# Fitting an antibody to a polar helix and its neighboring loops

The site poses a problem of mixed chemistry. Acidic side chains and threonines line a helix, with leucine, tryptophan and lysine nearby, so a binder must cover nonpolar surface without leaving charged groups stranded from water. The target is an Actinomycetes protein containing a calcium/calmodulin-dependent protein kinase II association domain.

Target sequence: MHKLTVRSIALTAGAIAALTACADPISGVAQDDPPSPEQVGELFDTWNETLATGDPEAVADLYAPDAVLLPTVSNEVRTDRAGIVDYFTGFLPSKPSAVIEQSVVNVLDADSAIDTGVYRFTMNKPEGQEVVDARYTFVYEKRDGKWLIVNHHSSEMPES

Starting antibody Fv: VH: QVQLQQPGADLVRPGVSVKLSCKASGYMFTQFDINWVKQRPGQGLEWIGMIDPGNDETRLSQKFKDKATLTVDKSSSTAYMQLSSPTSEDSAVYYCARSYPGSFIFTYWGQGTLVTVSA VL: DIVLTQSPASLTVSLGQRATISCRASKSVYKKDKNYLEWYQQKPGQPPKLLIYRASNLQSGIPARFSGSGSRTDFTLTINPVEADDVATYYCQQSLEEPVTFGGGTKLEIK

Here is the predicted structure of the unmutated complex.
């Protein structure tokens, strides 16, 4: 009688310990290596490839829900998904395609990285093809196993 | 450059499970789904299922739920499909293909692995 | 499951002519202003290659002589003009729902 009651009480504590033992085995931070600079550069390639789909929702899916976009050709800072979708709805009809001119990648830890540099856009406008250089920053963070853009700044070159 | 690399052929004895590989390169492996597609000689294409390498979630066609097991190894950027208890009906070319998450548009394909289940 | 029926099963055309391949879905593949239908080209010994996505969007790197049209259940792949390099089997695919399904294929031959 007493041995069953004592074991049941111990198993109650053991059940809590078992739940505690399972608390963090899924944490990607503890189990994953940091990305290489080459892998971070591949995130840009994904972003550029996604522009070619012409789908603003597909592009916005690369951004975190709380991402901030500071686009080159808009005075409005985009602070939510609707604002980011709105920006790309206006941008993608020009069929933009970018080439990296300069890229400097800083891997901050296993879950965060920054890609900074210069890209050159080729765009198709009603008046003809346009080529624009811009300076950029992409800040990436891994969330739930996926790398997302949490900040993207793009600015004109200060002089032509 | 995005590539999905598969071995060209695998000769399999009946009943002996086989594990097919698909090594991804040129992109961040966790960012896209890996799909598997079967093509028997002289027949069309059959979707087997997909795996999300970011969280290991899988979805399988009902036809294949007891035949195929999909896994990934993130450290080697490699997706795997295991065929259990192969029969002659499993002799086919098996492709891996990449798609955006939640999409079934297959933009990049491996060269396929010809699986031959010997009689 | 959405069944895709391609016609014709086989098509022979002369170089420089127009080839037209039909795909009919057993259920509409239209959702939220998009038609979830793809076209692939497959040459012997090669994997399928994406030509057209969402019924009418030309994949990057595919020649403009390939085009897609149609809506809901009836879709067409057009090759104009046909070139020797186009000898292949063409598949439609629906991307709307699981299980993902493909058409039976249309084999294109020259002359």
């Amino acid at each position: 009688m007493h041995k069953l009651t004592v074991r049941s009480i111990a198993l109650t504590a053991g059940a809590i310990a078992a739940l505690t033992a399972c608390a963090d085995p899924i944490s990607g931070v503890a189990q994953d290596d940091p990305p290489s600079p080459e892998q971070v550069g591949e995130l840009f390639d994904t972003w550029n490839e996604t522009l070619a789909t012409g789908d603003p929702e597909a592009v916005a899916d690369l951004y975190a829900p709380d991402a901030v976009l500071l686009p080159t050709v808009s005075n409005e800072v985009r602070t939510d998904r609707a604002g980011i979708v709105d920006y790309f709805t206006g941008f993608l009809p020009s069929k933009p395609s970018a080439v990296i001119e300069q890229s400097v990648v800083n891997v901050l830890d296993a879950d965060s990285a920054i890609d900074t540099g210069v890209y050159r856009f080729t765009m198709n406008k009603p008046e003809g093809q346009e080529v624009v250089d811009a300076r950029y920053t992409f800040v990436y963070e891994k969330r739930d196993g996926k790398w997302l853009i949490v900040n993207h700044h793009s600015s004109e070159m200060p002089e032509s | 450059q995005v590539q999905l690399q598969q071995p060209g052929a695998d000769l399999v004895r009946p009943g002996v499970s086989v594990k097919l590989s698909c090594k991804a390169s040129g992109y961040m492996f966790t960012q896209f789904d890996i799909n598997w597609v079967k093509q028997r000689p002289g027949q069309g294409l059959e979707w087997i299922g997909m795996i999300d390498p970011g969280n290991d979630e899988t979805r399988l066609s009902q036809k294949f739920k007891d035949k195929a097991t999909l896994t990934v190894d993130k450290s080697s950027s490699t997706a795997y499909m295991q065929l259990s208890s192969p029969t002659s009906e499993d002799s086919a070319v098996y492709y891996c293909a990449r798609s955006y998450p939640g999409s079934f548009i297959f933009t990049y394909w491996g060269q396929g692995t010809l699986v031959t289940v010997s009689a | 499951d959405i069944v895709l029926t391609q016609s014709p099963a086989s098509l022979t055309v002369s170089l420089g002519q127009r080839a037209t391949i039909s795909c009919r879905a057993s259920k509409s593949v239209y959702k939220k202003d998009k038609n979830y239908l793809e076209w692939y080209q497959q040459k012997p010994g090669q994997p399928p290659k994406l030509l057209i996505y969402r019924a009418s969007n030309l994949q990057s790197g595919i020649p403009a002589r390939f085009s897609g049209s149609g809506s809901r259940t009836d879709f067409t792949l057009t090759i104009n003009p046909v070139e020797a390099d186009d000898v292949a089997t063409y598949y439609c695919q629906q991307s709307l729902e699981e299980p993902v399904t493909f058409g039976g294929g249309t084999k294109l031959e020259i002359k």

All structures and binding outcomes here are computed, and none has been tested by experiment. Residues are numbered sequentially along each chain.

## Step 1: Heavy-chain leucine in place of Met28, methionine in place of Ile34

Predicted binding is greatly reduced. Heavy-chain Met28 normally rests against target Gln39, Leu43 and Trp147, while Ile34 has no lasting contact. Branched leucine may fit less well than flexible methionine, but the variant gives no reliable complex to inspect. The starting design stays.

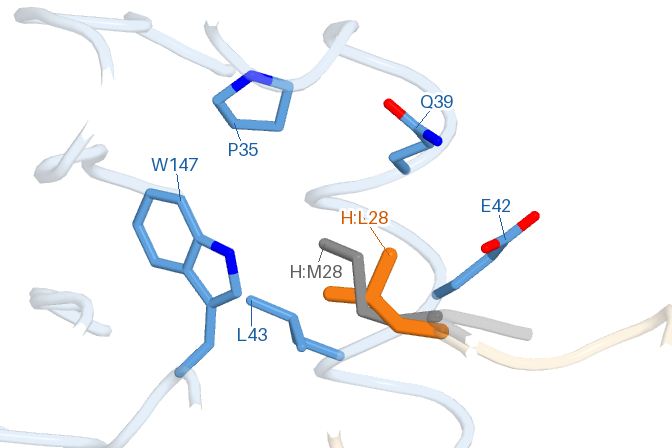
Heavy-chain leucine (orange) in place of Met28 (gray), with target Gln39, Leu43 and Trp147 (blue). The close-ups each come from a single predicted structure, whose polar contacts are dashed; the discussion ignores those that don't recur across predictions.

## Step 2: Heavy-chain leucines in place of Phe32, Tyr100 and Thr107

This is a predicted gain, and all three substitutions carry forward. Heavy-chain Leu100 gives up tyrosine's hydrogen bond to target Thr50 but lies against both Glu49 and Thr50, perhaps suiting their carbon atoms. Leu32 still meets target Thr46, and Leu107 only grazes Glu49. Light-chain Lys34 loses its salt bridge to target Asp55 while staying in contact.

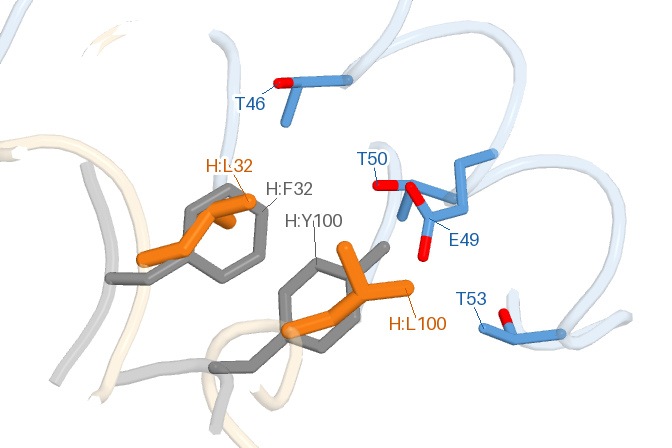
Heavy-chain leucines in place of Tyr100 and Phe32, with target Thr46, Glu49 and Thr50.

## Step 3: Light-chain phenylalanine in place of Lys34, leucine in place of Glu98

Predicted binding is essentially unchanged, so neither is kept. Phenylalanine leans on target Asp55 as lysine does, and position 98 stays off the interface. New light-chain hydrogen bonds to target Thr53 and Lys95 bring no evident net benefit.

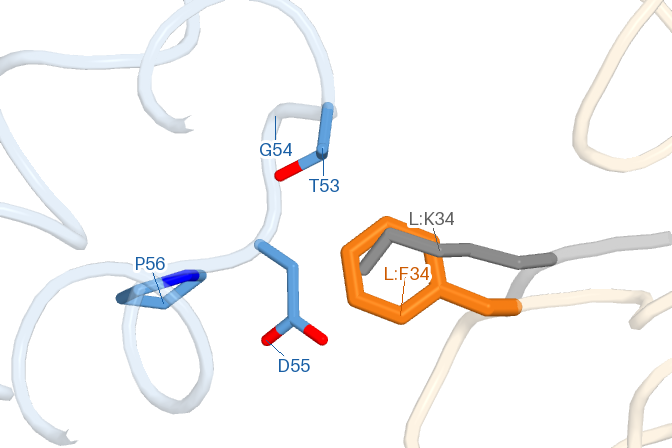
Light-chain phenylalanine in place of Lys34, with target Gly54 and Asp55.

## Step 4: Tyrosines in place of heavy-chain Leu100 and light-chain Lys31 and Lys34

The combination is computed to be strongly unfavorable and is dropped. Heavy-chain Tyr100 trades target Glu49 for Thr53. Light-chain Tyr34 loses target Asp55, while Tyr31 reaches the target's N-terminus. The antibody shifts, possibly to accommodate three large rings.

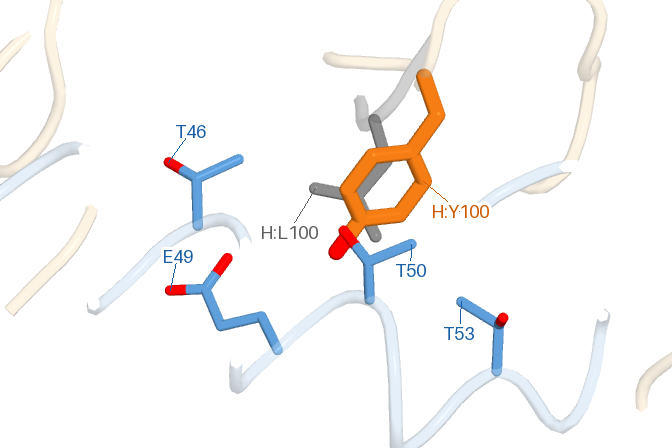
Heavy-chain tyrosine in place of Leu100, with target Glu49, Thr50 and Thr53.

## Step 5: Heavy-chain tyrosine in place of Arg98, arginine in place of Leu100

A large predicted loss rules this pair out, and no dependable complex emerges. It removes both the arginine that pairs with target Glu49 and the leucine lying against that glutamate. A positive charge two positions along apparently cannot compensate.

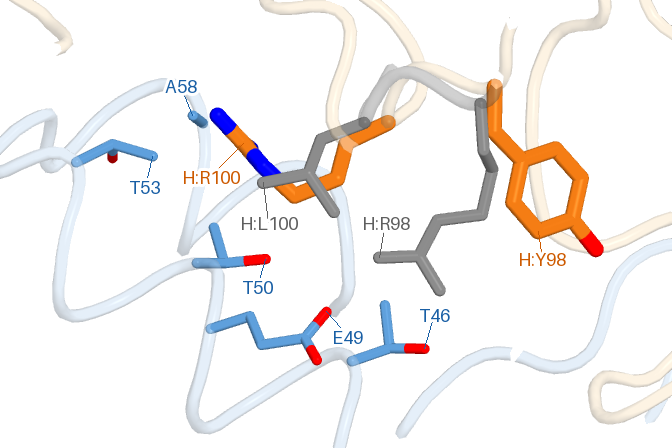
Heavy-chain tyrosine in place of Arg98 and arginine in place of Leu100, with target Glu49 and Thr50.

## Step 6: Heavy-chain leucine in place of Thr30, valine in place of Gly54, proline in place of Leu100

By the model, this variant is much less likely to bind, and it is discarded. Leu30 and Val54 touch the target around Gly145, but a backbone hydrogen bond to target Lys146 disappears. Compact Pro100 only skims the helix. Either loss could contribute.

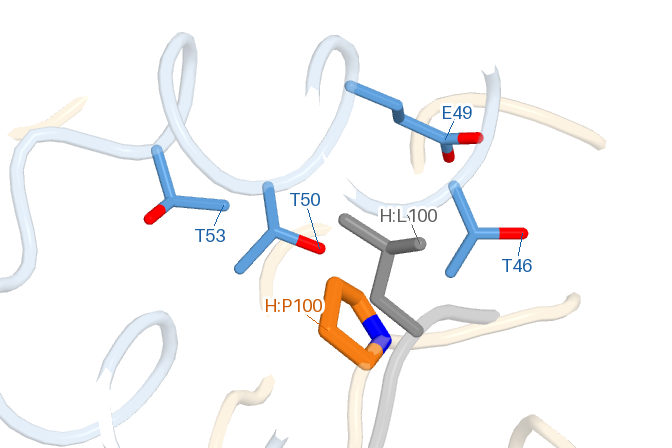
Heavy-chain proline in place of Leu100, with target Thr50 and Thr53.

## Step 7: Light-chain aspartate in place of Lys31, phenylalanine in place of Lys34

Predicted binding is improved, making this the best design so far. The ring covers target Gly54 and Asp55, plausibly because glycine leaves the backbone accessible, and light-chain Arg54 hydrogen-bonds to the backbone of target Thr53. Since phenylalanine brings no gain with its partner in step 3, Asp31 may matter, though it has no stable contact to explain why.

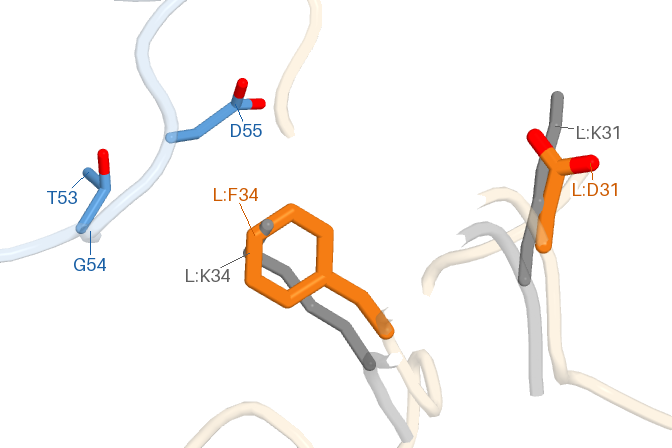
Light-chain aspartate in place of Lys31 and phenylalanine in place of Lys34, with target Gly54 and Asp55.

## Step 8: Lysine in place of heavy-chain Met28, tyrosine in place of light-chain Arg54

These substitutions are expected to reduce affinity sharply and are not kept. No trustworthy complex forms in the model. Lysine would bring charge toward target Leu43 and Trp147, while tyrosine cannot reproduce the salt bridge that arginine can make with target Asp55.

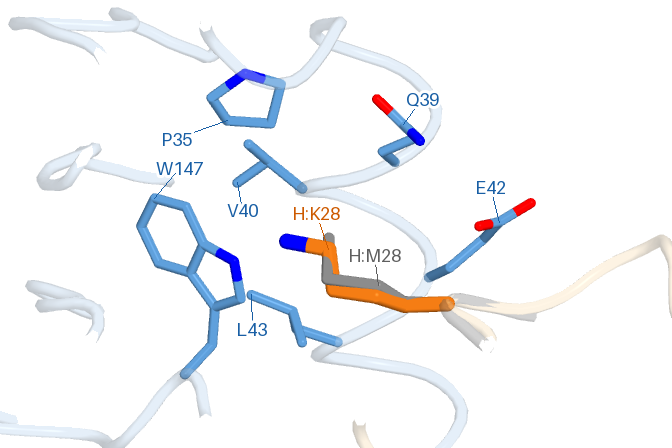
Heavy-chain lysine in place of Met28, overlaid on the earlier complex, with target Leu43 and Trp147.

## Step 9: Heavy-chain proline in place of Leu100 and methionine in place of Leu107, light-chain leucine in place of Arg54

The predicted loss is large, so the step 7 design stands. Pro100 and Met107 both contact target Glu49, but Leu54 forfeits arginine's polar links to target Thr53 and Asp55. The antibody moves and sheds backbone hydrogen bonds to target Glu42 and Lys146. Added packing seems insufficient repayment.

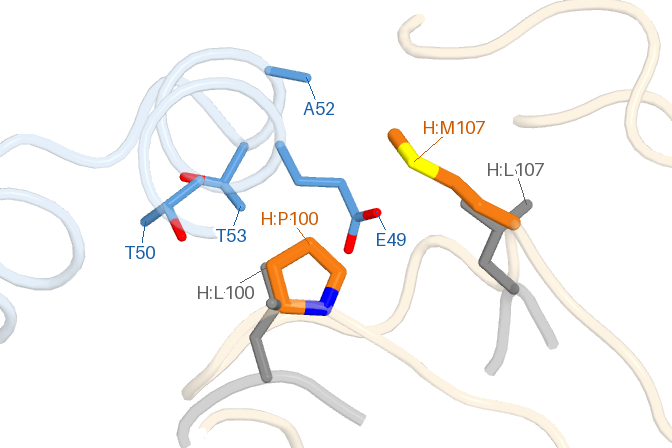
Heavy-chain proline in place of Leu100 and methionine in place of Leu107, with target Glu49 and Thr53.

## Step 10: Phenylalanine in place of heavy-chain Leu100, lysine in place of light-chain Phe34

Predicted binding is reduced, and the pair is set aside. Phe100 adds contact with target Thr53, while Lys34 exchanges packing on target Gly54 and Asp55 for a salt bridge to Asp55. An exposed ion pair may be worth little because water already solvates both partners.

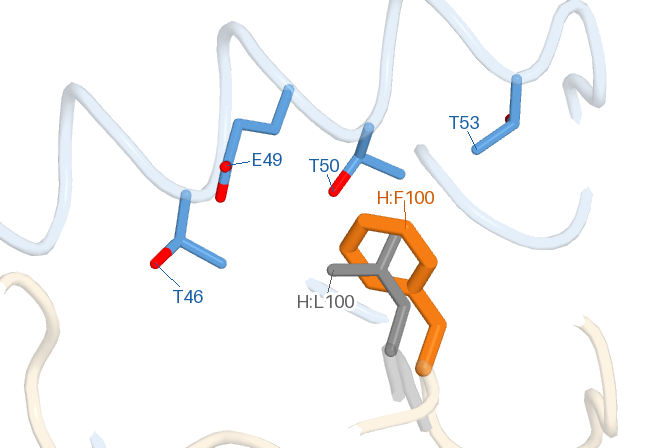
Heavy-chain phenylalanine in place of Leu100, with target Glu49, Thr50 and Thr53.

## Step 11: Heavy-chain asparagine in place of Ser99, alanine in place of Pro101

Together these are expected to enhance affinity, and both join the best design so far. Neither old residue holds the target. Now Ala101 sits against target Thr50, Asn99 brushes Glu49, and heavy-chain Leu100 moves from Thr50 to Thr53. Removing proline's constraint may let the loop settle better, although the shifted antibody loses backbone hydrogen bonds to target Lys146.

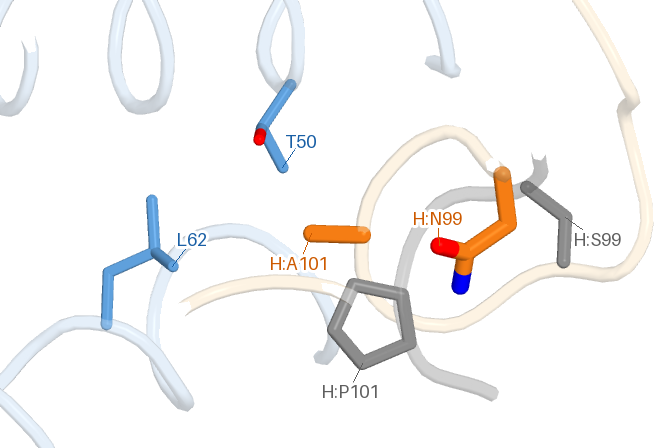
Heavy-chain asparagine in place of Ser99 and alanine in place of Pro101, with target Thr50 and Leu62.

## Step 12: Heavy-chain phenylalanine in place of Leu32, serine in place of Leu107

This pair is computed to be highly unfavorable, so both leucines stay. Phe32 retains contact with target Thr46, and Ser107 just reaches Glu49. The antibody shifts, but the contacts do not explain so large a loss.

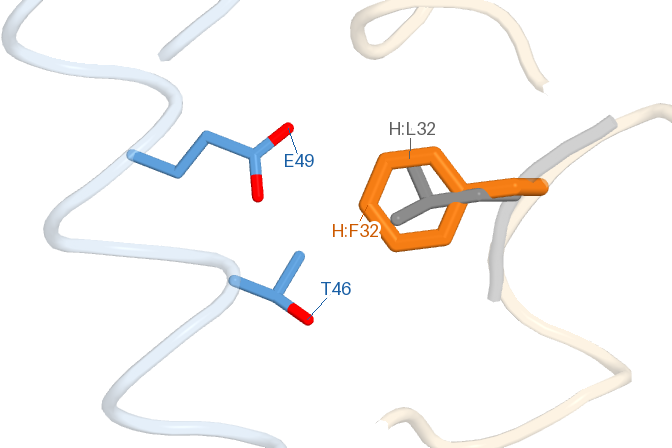
Heavy-chain phenylalanine in place of Leu32, with target Thr46 and Glu49.

## Step 13: Phenylalanine in place of heavy-chain Leu100, tyrosine in place of light-chain Phe34

The model makes this variant less likely to bind, and it is dropped. Phe100 meets the same target residues as leucine. Tyr34 replaces ring packing with a hydrogen bond to the backbone of target Gly54, perhaps a poor exchange, and the antibody repositions.

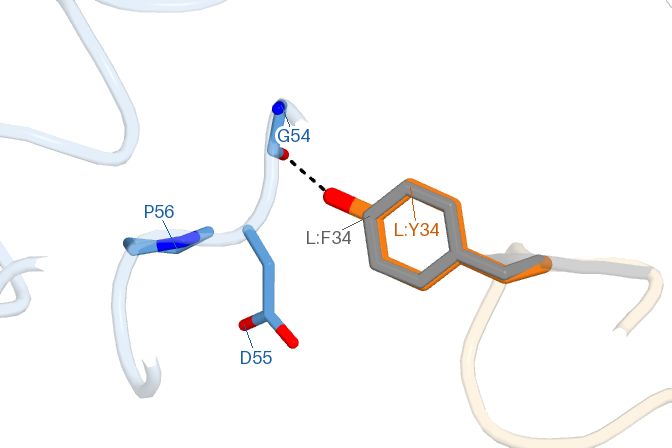
Light-chain tyrosine in place of Phe34, with the earlier binder overlaid on the new complex near target Gly54 and Asp55.

## Step 14: Heavy-chain leucine in place of Gly102, tryptophan in place of Tyr108

The result is a predicted loss, and neither carries forward. Glancing contacts give way to fuller ones, Leu102 with target Asp61 and Trp108 with target Glu49, as the antibody shifts. Covering carboxylates with nonpolar bulk, or losing glycine's flexibility, may be costly.

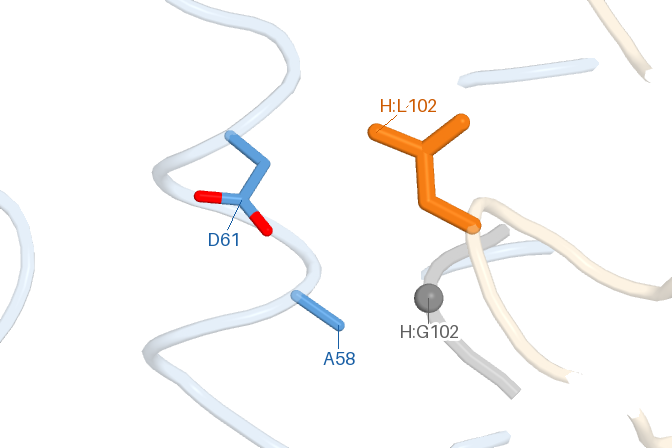
Heavy-chain leucine in place of Gly102, with target Ala58 and Asp61.

## Step 15: Heavy-chain asparagine in place of Arg98, lysine in place of Asn99

Predicted binding is greatly reduced, so the step 11 design remains. Neither new residue engages the target. The salt bridge to target Glu49 vanishes, along with packing on Thr46, Glu49 and Thr50, despite new polar contacts elsewhere. As in step 5, the placement of the charge appears to matter.

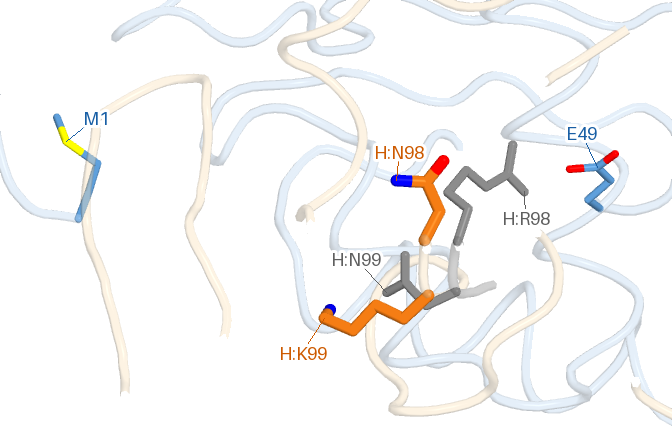
Heavy-chain asparagine in place of Arg98 and lysine in place of Asn99, with target Glu49.

## Step 16: Heavy-chain phenylalanines in place of Leu32 and Leu100

The pair is expected to reduce affinity greatly and is discarded. The rings meet target Thr46, Glu49 and Thr53 just as the leucines do, while light-chain Tyr53 loses its packing against target Ala52. Rigid rings may fit this helix less closely, though the contacts say little.

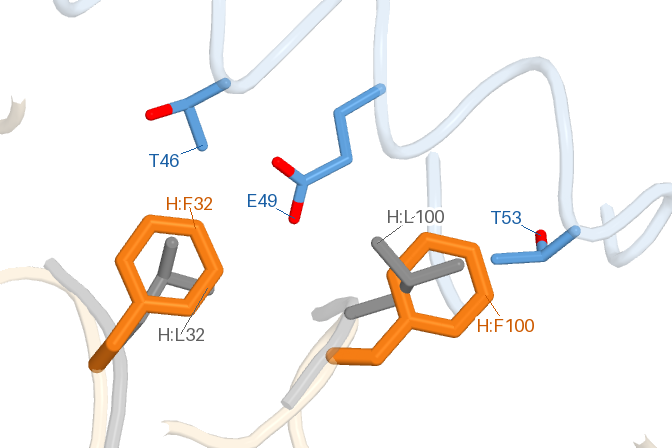
Heavy-chain phenylalanines in place of Leu32 and Leu100, with target Thr46, Glu49 and Thr53.

## What this target asks of a binder

The best design overall comes from step 11, with predicted binding greatly improved over the start. It carries heavy-chain Leu32, Asn99, Leu100, Ala101 and Leu107, plus light-chain Asp31 and Phe34.

Final sequence: VH: QVQLQQPGADLVRPGVSVKLSCKASGYMFTQLDINWVKQRPGQGLEWIGMIDPGNDETRLSQKFKDKATLTVDKSSSTAYMQLSSPTSEDSAVYYCARNLAGSFIFLYWGQGTLVTVSA VL: DIVLTQSPASLTVSLGQRATISCRASKSVYDKDFNYLEWYQQKPGQPPKLLIYRASNLQSGIPARFSGSGSRTDFTLTINPVEADDVATYYCQQSLEEPVTFGGGTKLEIK

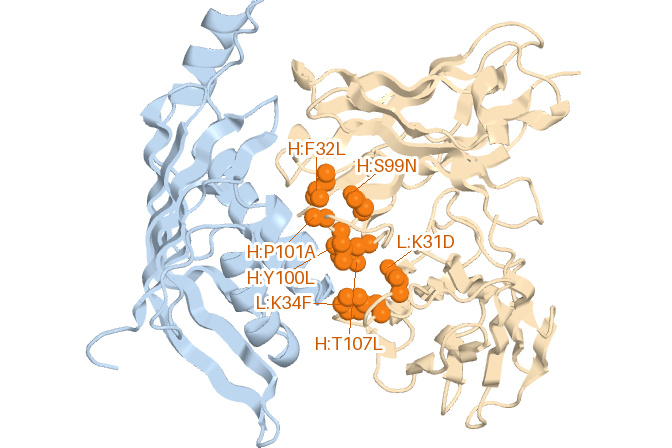
The final complex, with the target pale blue, the binder pale orange and substituted side chains as orange spheres.

On the heavy chain, the predictions favor modest aliphatic side chains along the target helix: Leu32 against Thr46, Leu100 against Glu49 and Thr53, and Ala101 against Thr50. They also favor keeping flexible Met28 and Gln31 over target Leu43 and Trp147, with Arg98 and Asp52 balancing the charges of target Glu49 and Lys146.

On the light chain, they favor a nonpolar ring at position 34 over target Gly54 and Asp55, with Tyr53 and Arg54 hydrogen-bonding to the target backbone at Ala52 and Thr53.

The predictions disfavor combinations that move the charge of heavy-chain Arg98, replace heavy-chain Met28 or light-chain Arg54, or put aromatic rings at heavy-chain positions 32 or 100, or proline at 100. Every step changes several residues, so these individual preferences remain inferences.